Student: The target is a RidA family protein from Streptomyces: MTDSVRRLASENPWEESFGYSRAVELPTGLVLVSGCTSTVGGQISAGGPYEQAVTAFGVAIDALKELGLGREHVVRTRMYLTHARDVEDVGRAHKELFGEVRPAASMLIVSGFVDPSLVVEVEVEAYRGGAG

The starting nanobody, numbered sequentially like the target, is: QVQLVESGGGLVQVGGSLRLSCVVSGSIDLILGLGWYRQAPGKRREMVADIQNDGKTFYAGSVKGRFTISRDNAKKTSYLQMNNVKPEDTGVYYCRLEGYKFYWGQGTQVTVSS

Co-folded model of the target and the binder:
């Protein structure tokens, strides 16, 4: 067994340019997924804050599935929004995806994202030893 | 009531092939994906393969290139094609439906013999 960190890459070219990973898994089984948005294949998905949240969480969950985990292993979520009016839509997306899982969660209003057309970004943390 | 029924398990020789099927019946509000998991004696249940409602697929590293997950939406059925099986593929294979909740089948035994 190695004590090394396992790293997952994606096709996002920013990972190479700025030196980060889609996700990292620590030897303890803790998995940290980088911030995800509704940008998929260089395109921002159509839709409002609910749809952006579902898509963004979908990207994060897909990364977990590449590691053999899933939404049931999520123990922490963070939701970053540019507009307070969007709290209910994003909260609904979170409830639909994680209502049975019930991770620790934060919802924060931020001044903006790297791409100004985005209104939601999310982060998740997962634990390989836990399911549910 | 949602039910998942696996079939196609059994004994298979090393290097051989086996096809598992999972039929979903009953009413469910949401299907996000269908998956296959396995459990060897004394080990945790692990993901083998998963297919999402948008067609994306995911595989455990130990089965990539050998196993293929697919589905037939008209028949409400998922399939796991197991090729070039190895002794470490032995275990009970469970179908899983991912909706708002997780639903599991009863499992089907796969035993790989030399």
């Amino acid at each position: 067994m190695t004590d090394s960190v396992r790293r997952l890459a994606s096709e996002n070219p920013w990972e190479e340019s700025f030196g980060y990973s889609r996700a990292v898994e620590l030897p303890t089984g803790l998995v940290l997924v980088s911030g995800c948005t509704s940008t998929v294949g260089g395109q921002i998905s159509a839709g409002g804050p609910y749809e952006q949240a579902v898509t963004a969480f979908g990207v994060a969950i897909d990364a977990l599935k590449e590691l053999g985990l899933g939404r049931e292993h999520v123990v922490r979520t963070r939701m970053y929004l540019t507009h307070a009016r969007d709290v209910e839509d994003v909260g609904r997306a979170h409830k639909e995806l994680f209502g049975e899982v019930r991770p620790a969660a934060s919802m924060l209003i931020v001044s903006g994202f790297v791409d100004p057309s985005l209104v939601v970004e999310v982060e998740v943390e997962a634990y390989r030893g836990g399911a549910g | 009531q949602v039910q998942l029924v696996e079939s196609g398990g059994g004994l298979v020789q090393v290097g051989g092939s086996l096809r598992l099927s999972c039929v979903v019946s009953g009413s469910i509000d949401l299907i996000l994906g269908l998956g296959w998991y396995r459990q060897a004696p004394g080990k945790r249940r692990e993901m083998v393969a998963d297919i999402q409602n948008d067609g994306k697929t995911f595989y455990a590293g130990s089965v990539k290139g050998r196993f293929t997950i697919s589905r037939d939406n008209a028949k409400k059925t998922s399939y796991l094609q197991m090729n070039n099986v190895k002794p470490e593929d032995t275990g009970v294979y469970y179908c899983r439906l991912e909706g708002y909740k997780f639903y599991w089948g009863q499992g089907t035994q796969v035993t790989v013999s030399s």

All structures and binding outcomes here are computed predictions, not laboratory measurements.

What does Arg96Asn, in the binder's CDR3, do in the first trial?

Tutor: The modelled interface deteriorates sharply. Arg96 forms a salt bridge with the target's Glu72, though it also lies near the like-charged Lys65. With asparagine, no reliable binding pose emerges. A short, neutral side chain cannot make that bridge, which probably explains the loss. The starting design remains the baseline.

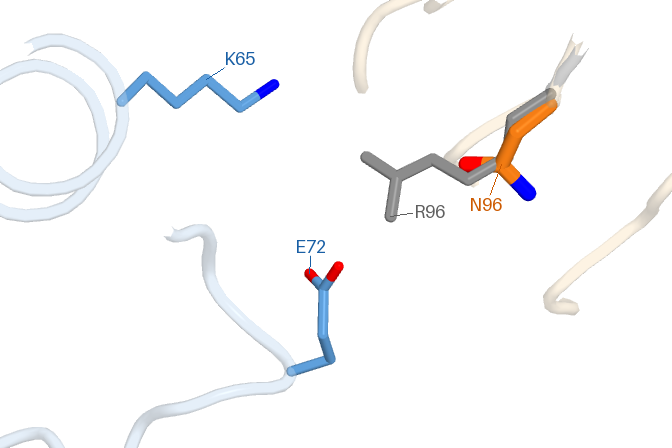
Arg96Asn laid onto the earlier pose near Lys65 and Glu72, with the old side chain gray, the new one orange and target residues blue. Here and below, any dashes link polar atoms that lie close in one sampled model; the text goes by what most predictions agree on, which may be fewer bonds.

Student: What about Asp54Asn/Glu98Asp/Gly99Ala?

Tutor: Computed binding goes down, so these are dropped. Binder position 54, in CDR2, makes no steady contact either way. In CDR3, Glu98 bridges the target's Lys65 and Arg71, while the shorter aspartate holds only Arg71. Ala99 loses the backbone hydrogen bond that glycine makes to Arg71. Either loss could matter.

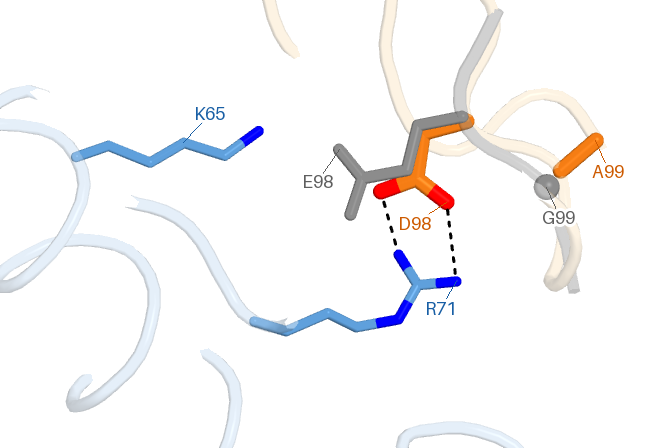
Glu98Asp and Gly99Ala beside the target's Lys65 and Arg71.

Student: And Phe58Tyr/Glu98Asp/Phe102Tyr?

Tutor: The predicted effect is strongly negative, and the baseline stays. The binder's Phe58, in CDR2, rests against the target's helical Asp62, Lys65 and Glu66, while Phe102, in CDR3, lies against Arg71 and Glu72. The variant has no dependable pose, so I cannot separate the two added hydroxyls from the shortened acid.

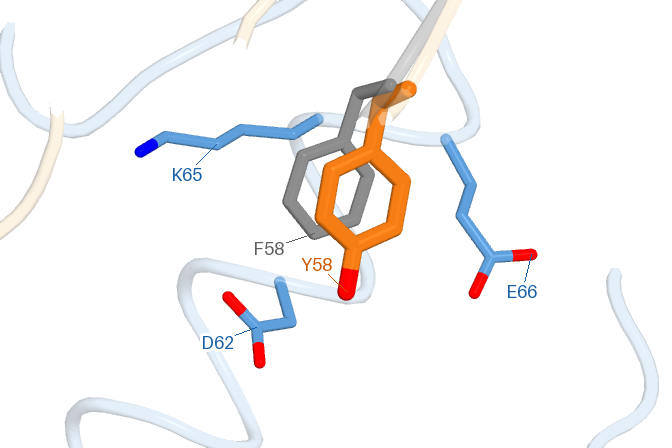
Phe58Tyr with the target's Asp62, Lys65 and Glu66.

Student: How does Phe58Leu/Glu98Tyr/Gly99Arg fare?

Tutor: It is expected to be a much weaker binder and is set aside. Its placement on the target is uncertain. The binder gives up a flat ring at 58 and an acid at 98, and gains a positive charge near the target's Arg71. Any of these could contribute.

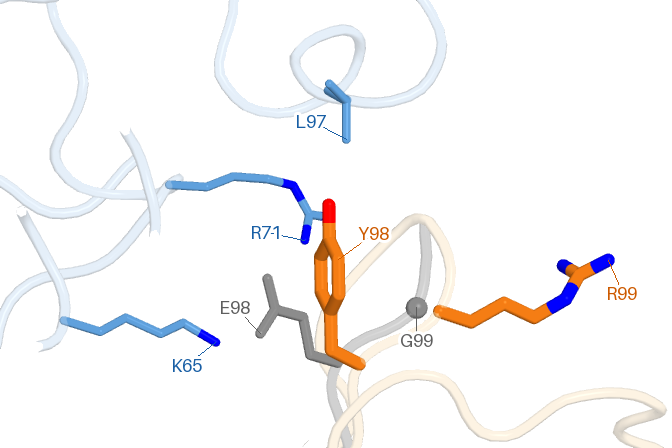
Glu98Tyr and Gly99Arg laid onto the earlier pose, near the target's Lys65, Arg71 and Leu97.

Student: What happens with Gly33Asp/Glu98Asp/Lys101Gln?

Tutor: Computed binding falls steeply, and nothing is kept. Asp33, in CDR1, gains a salt bridge to the target's Lys65, while Asp98 bridges only Arg71. Gln101, in CDR3, touches the target's Glu100 as lysine does. The binder's Gln52 and Phe102 gain contacts, but Tyr100 loses its backbone hydrogen bond to Arg71. This mixed exchange does not explain so large a drop.

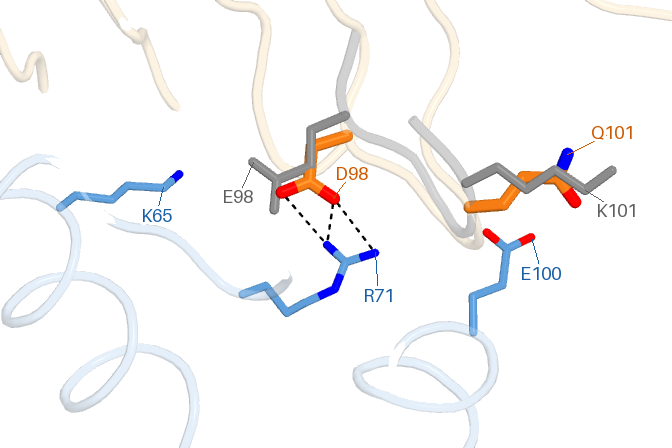
Glu98Asp and Lys101Gln with the target's Lys65, Arg71 and Glu100.

Student: What does Gln52Asn/Tyr100Arg do?

Tutor: The modelled interface improves, making this the new baseline. In CDR2, Gln52 merely leans on the target's Lys65, whereas Asn52 hydrogen bonds to both Asp62 and Lys65. In CDR3, Arg100 keeps the backbone bond to Arg71 but gives up tyrosine's packing against the target's Glu96. The shorter amide may be better placed, though neither change is tested alone.

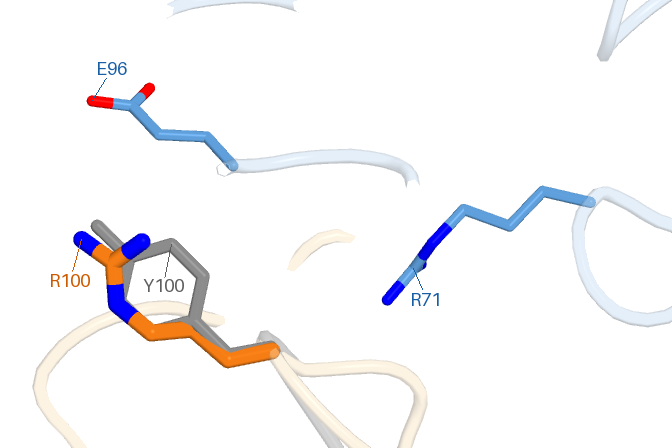
Tyr100Arg near the target's Arg71 and Glu96.

Student: And Leu32Val/Glu98Asp on that baseline?

Tutor: Computed binding is essentially unchanged, so the pair is not adopted. Leu32, in CDR1, only grazes the target's Arg71 and Leu97. Val32 packs against Ile61 and Arg71 and makes a backbone hydrogen bond to Lys65, while the binder's Phe102 reaches Val101. However, Asp98 and Asn52 lose their links to Lys65, and Arg100 its bond to Arg71. Gains and losses seem to cancel.

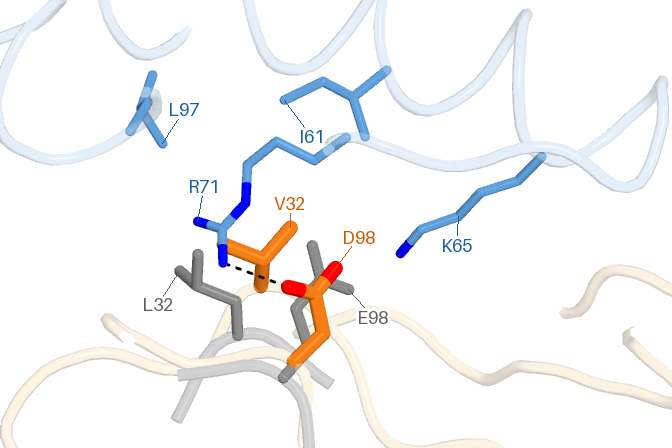
Leu32Val and Glu98Asp among the target's Ile61, Lys65, Arg71 and Leu97.

Student: What about Phe102Tyr alone?

Tutor: It is predicted to diminish binding greatly, so phenylalanine stays. Tyrosine still lies against the target's Arg71 and Glu72 and adds hydrogen bonds to Glu72, including its backbone. Yet the binder's Arg100 loses its backbone bond to Arg71. Accommodating the hydroxyl may shift CDR3, although the contacts do not explain the size of the drop. This change may also account for the earlier result with Tyr102.

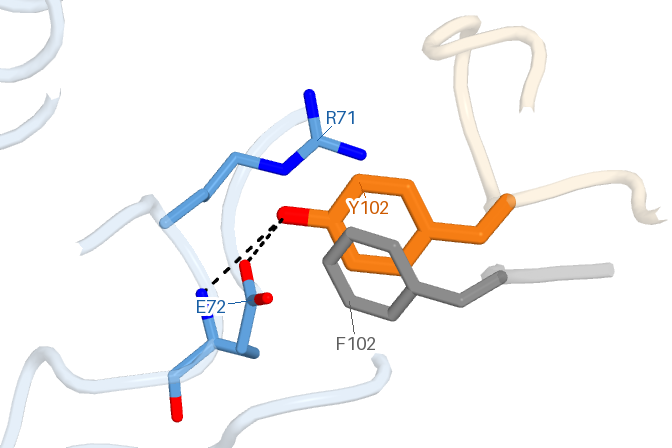
Phe102Tyr against the target's Arg71 and Glu72.

Student: How about Asp50Lys, in CDR2?

Tutor: The modelled interface deteriorates severely, and the change is discarded. The binder's Asp50 touches the target's Lys65 and forms a salt bridge with it. With lysine there, the prediction finds no convincing pose, plausibly because two positive charges would face each other.

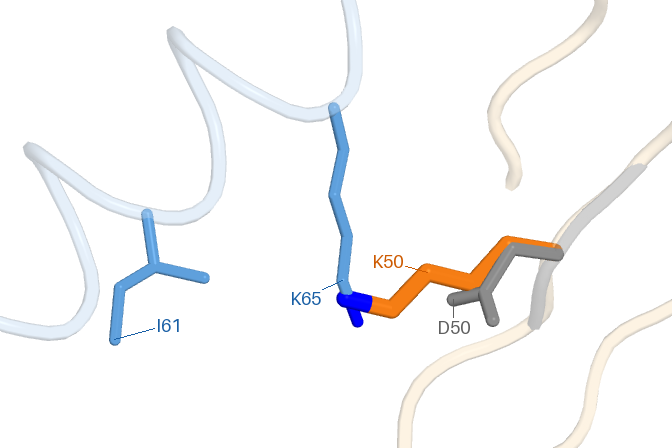
Asp50Lys laid onto the earlier pose, beside the target's Ile61 and Lys65.

Student: What comes of Leu32Phe/Asp50Glu/Lys56Asn?

Tutor: The predicted effect is negative, leaving the baseline as it is. Phe32 packs against the target's Arg71 and Leu97, Glu50 keeps the bridge to Lys65, and Asn56, in CDR2, hydrogen bonds to Asp62, which lysine only brushes in the baseline. Elsewhere, the binder's Leu30 meets Glu96, but its framework Met47 leaves the target's loop residue Gly68, and Arg100 loses its bond to Arg71. The larger side chains may nudge the binder out of position.

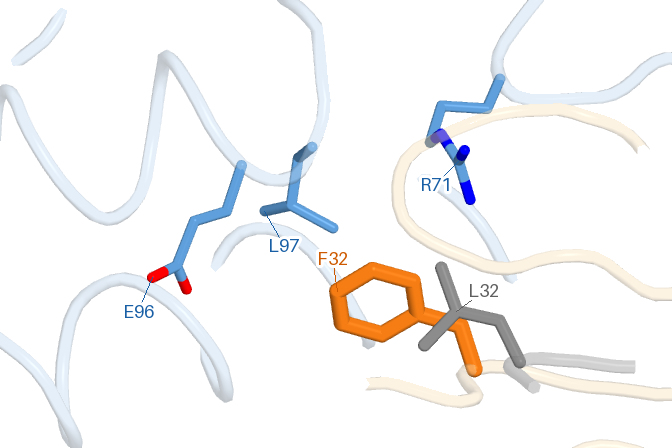
Leu32Phe with the target's Arg71, Glu96 and Leu97.

Student: And Lys101Met?

Tutor: The predicted effect is neutral, and lysine is retained. Both side chains rest against the target's Glu100, which suggests that the contact depends more on a long hydrocarbon stretch than on charge.

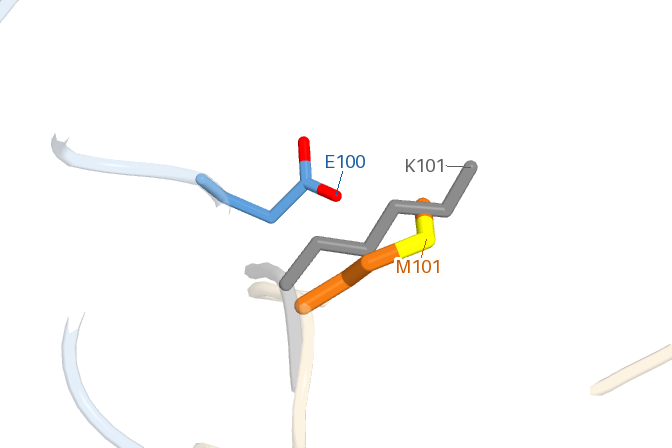
Lys101Met beside the target's Glu100.

Student: What does Glu98Trp do?

Tutor: Computed binding drops heavily, so it is not kept. The binder loses its salt bridges to the target's Lys65 and Arg71, and no trustworthy pose remains. A bulky, uncharged ring probably suits this spot between two positive residues poorly, consistent with the earlier variant containing Tyr98.

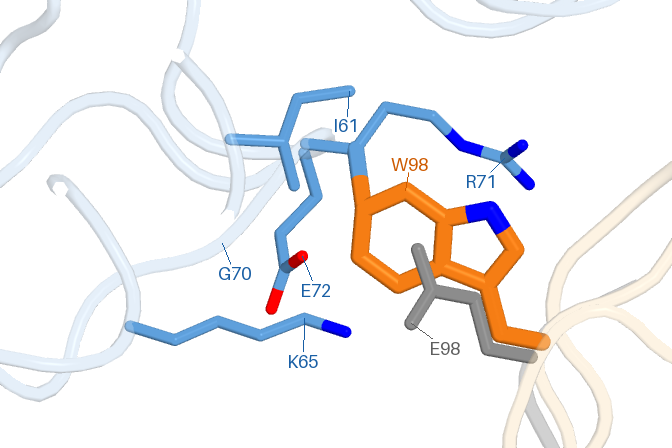
Glu98Trp laid onto the earlier pose, among the target's Ile61, Lys65, Gly70, Arg71 and Glu72.

Student: How does Leu32Val/Asp54Lys/Glu98Asp fare?

Tutor: It is expected to be a stronger binder and becomes the baseline. Val32 makes only light contacts, Asp98 bridges the target's Lys65 and Arg71, and Phe102 reaches Val101. The binder's Arg96 is no longer close to Lys65, though Asn52 loses its bond to Lys65 and Arg100 its bond to Arg71.

Leu32Val/Glu98Asp alone made no difference, so Asp54Lys appears to tip the balance here. Lys54 has no steady target contact, so contacts do not directly explain this. Longer-range attraction to the target's acidic residues is one possibility.

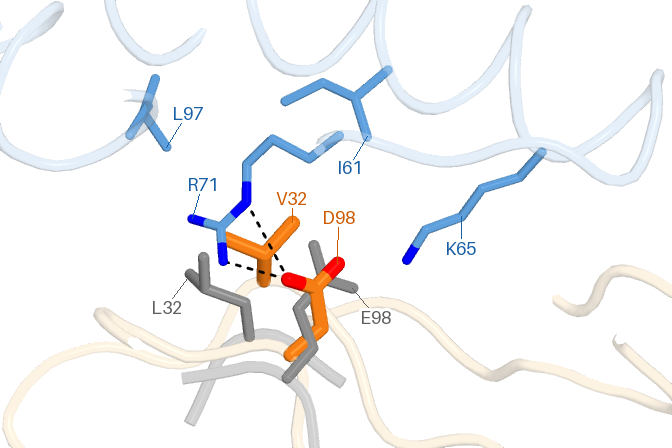
Glu98Asp and Leu32Val with the target's Ile61, Lys65, Arg71 and Leu97.

Student: What about Asp50Tyr?

Tutor: This change is predicted to boost binding, and it joins the baseline. Tyr50 gives up the salt bridge but still packs against the target's Lys65. The binder's framework Tyr37 now hydrogen bonds to that lysine, and Leu30, in CDR1, meets Glu96. These gains apparently outweigh Asp98 losing its bridge to Arg71 and Arg96 lying near Lys65 again. An aromatic ring can cradle a lysine's hydrocarbon chain, so position 50 seems not to need an acid.

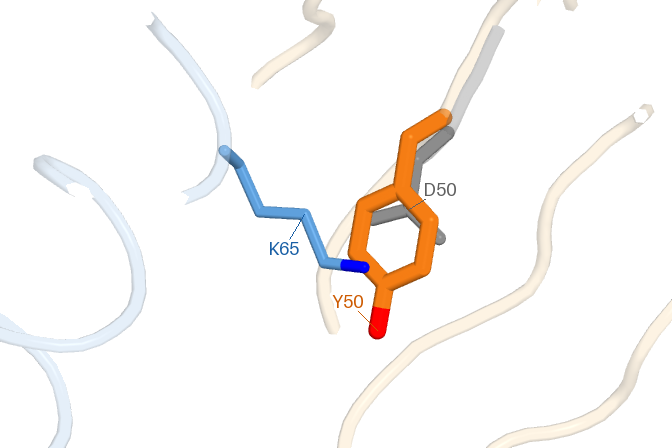
Asp50Tyr against the target's Lys65.

Student: And Lys101His/Phe102Asn?

Tutor: The modelled interface deteriorates, and both changes are dropped. His101 adds a hydrogen bond to the target's Glu100, and Asp98 regains Arg71. But Asn102 hardly reaches Glu72, whereas phenylalanine covers Arg71, Glu72 and Val101, and the binder's Leu30 leaves Glu96. Losing the ring is the likelier cause, though it is not isolated.

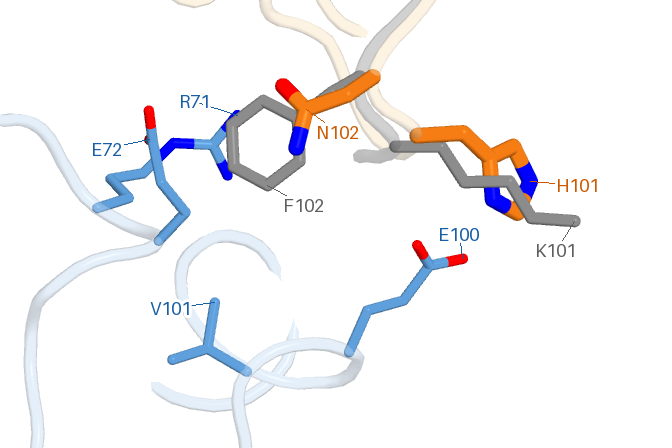
Phe102Asn and Lys101His near the target's Arg71, Glu72, Glu100 and Val101.

Student: Which design comes out best overall?

Tutor: The one carrying Leu32Val/Asp50Tyr/Gln52Asn/Asp54Lys/Glu98Asp/Tyr100Arg. It has a confidently modelled interface and is predicted to bind far better than the start.

Its sequence is: QVQLVESGGGLVQVGGSLRLSCVVSGSIDLIVGLGWYRQAPGKRREMVAYINNKGKTFYAGSVKGRFTISRDNAKKTSYLQMNNVKPEDTGVYYCRLDGRKFYWGQGTQVTVSS

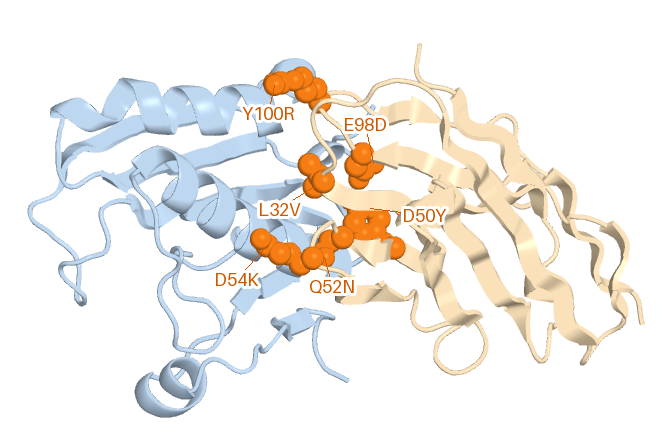
The final complex, with the target pale blue, the binder pale orange and side chains that differ from the start as orange spheres.

Student: What does this target want from a binder?

Tutor: It presents a charged, mostly helical surface centred on Lys65, Arg71 and Glu72. The predictions favor surrounding its Lys65 with an acid at binder position 98, aromatic rings at 50 and 58, and a hydrogen bond from Tyr37. They favor Arg96 paired with the target's Glu72, and Phe102 lying across Arg71, Glu72 and Val101.

Around that core, the best design uses Gly99 for a backbone bond to Arg71, and Asn52 and Lys56 to engage the target's Asp62 and Glu66. Lysine at binder position 54 appears helpful without direct contact, while 101 accepts lysine or methionine.

The predictions disfavor lysine at binder position 50, a bulky ring at 98, asparagine at 96, and tyrosine or probably a small polar residue at 102. Extra hydrogen bonds or salt bridges alone do not reliably raise computed binding, so each is worth weighing against the contacts it displaces.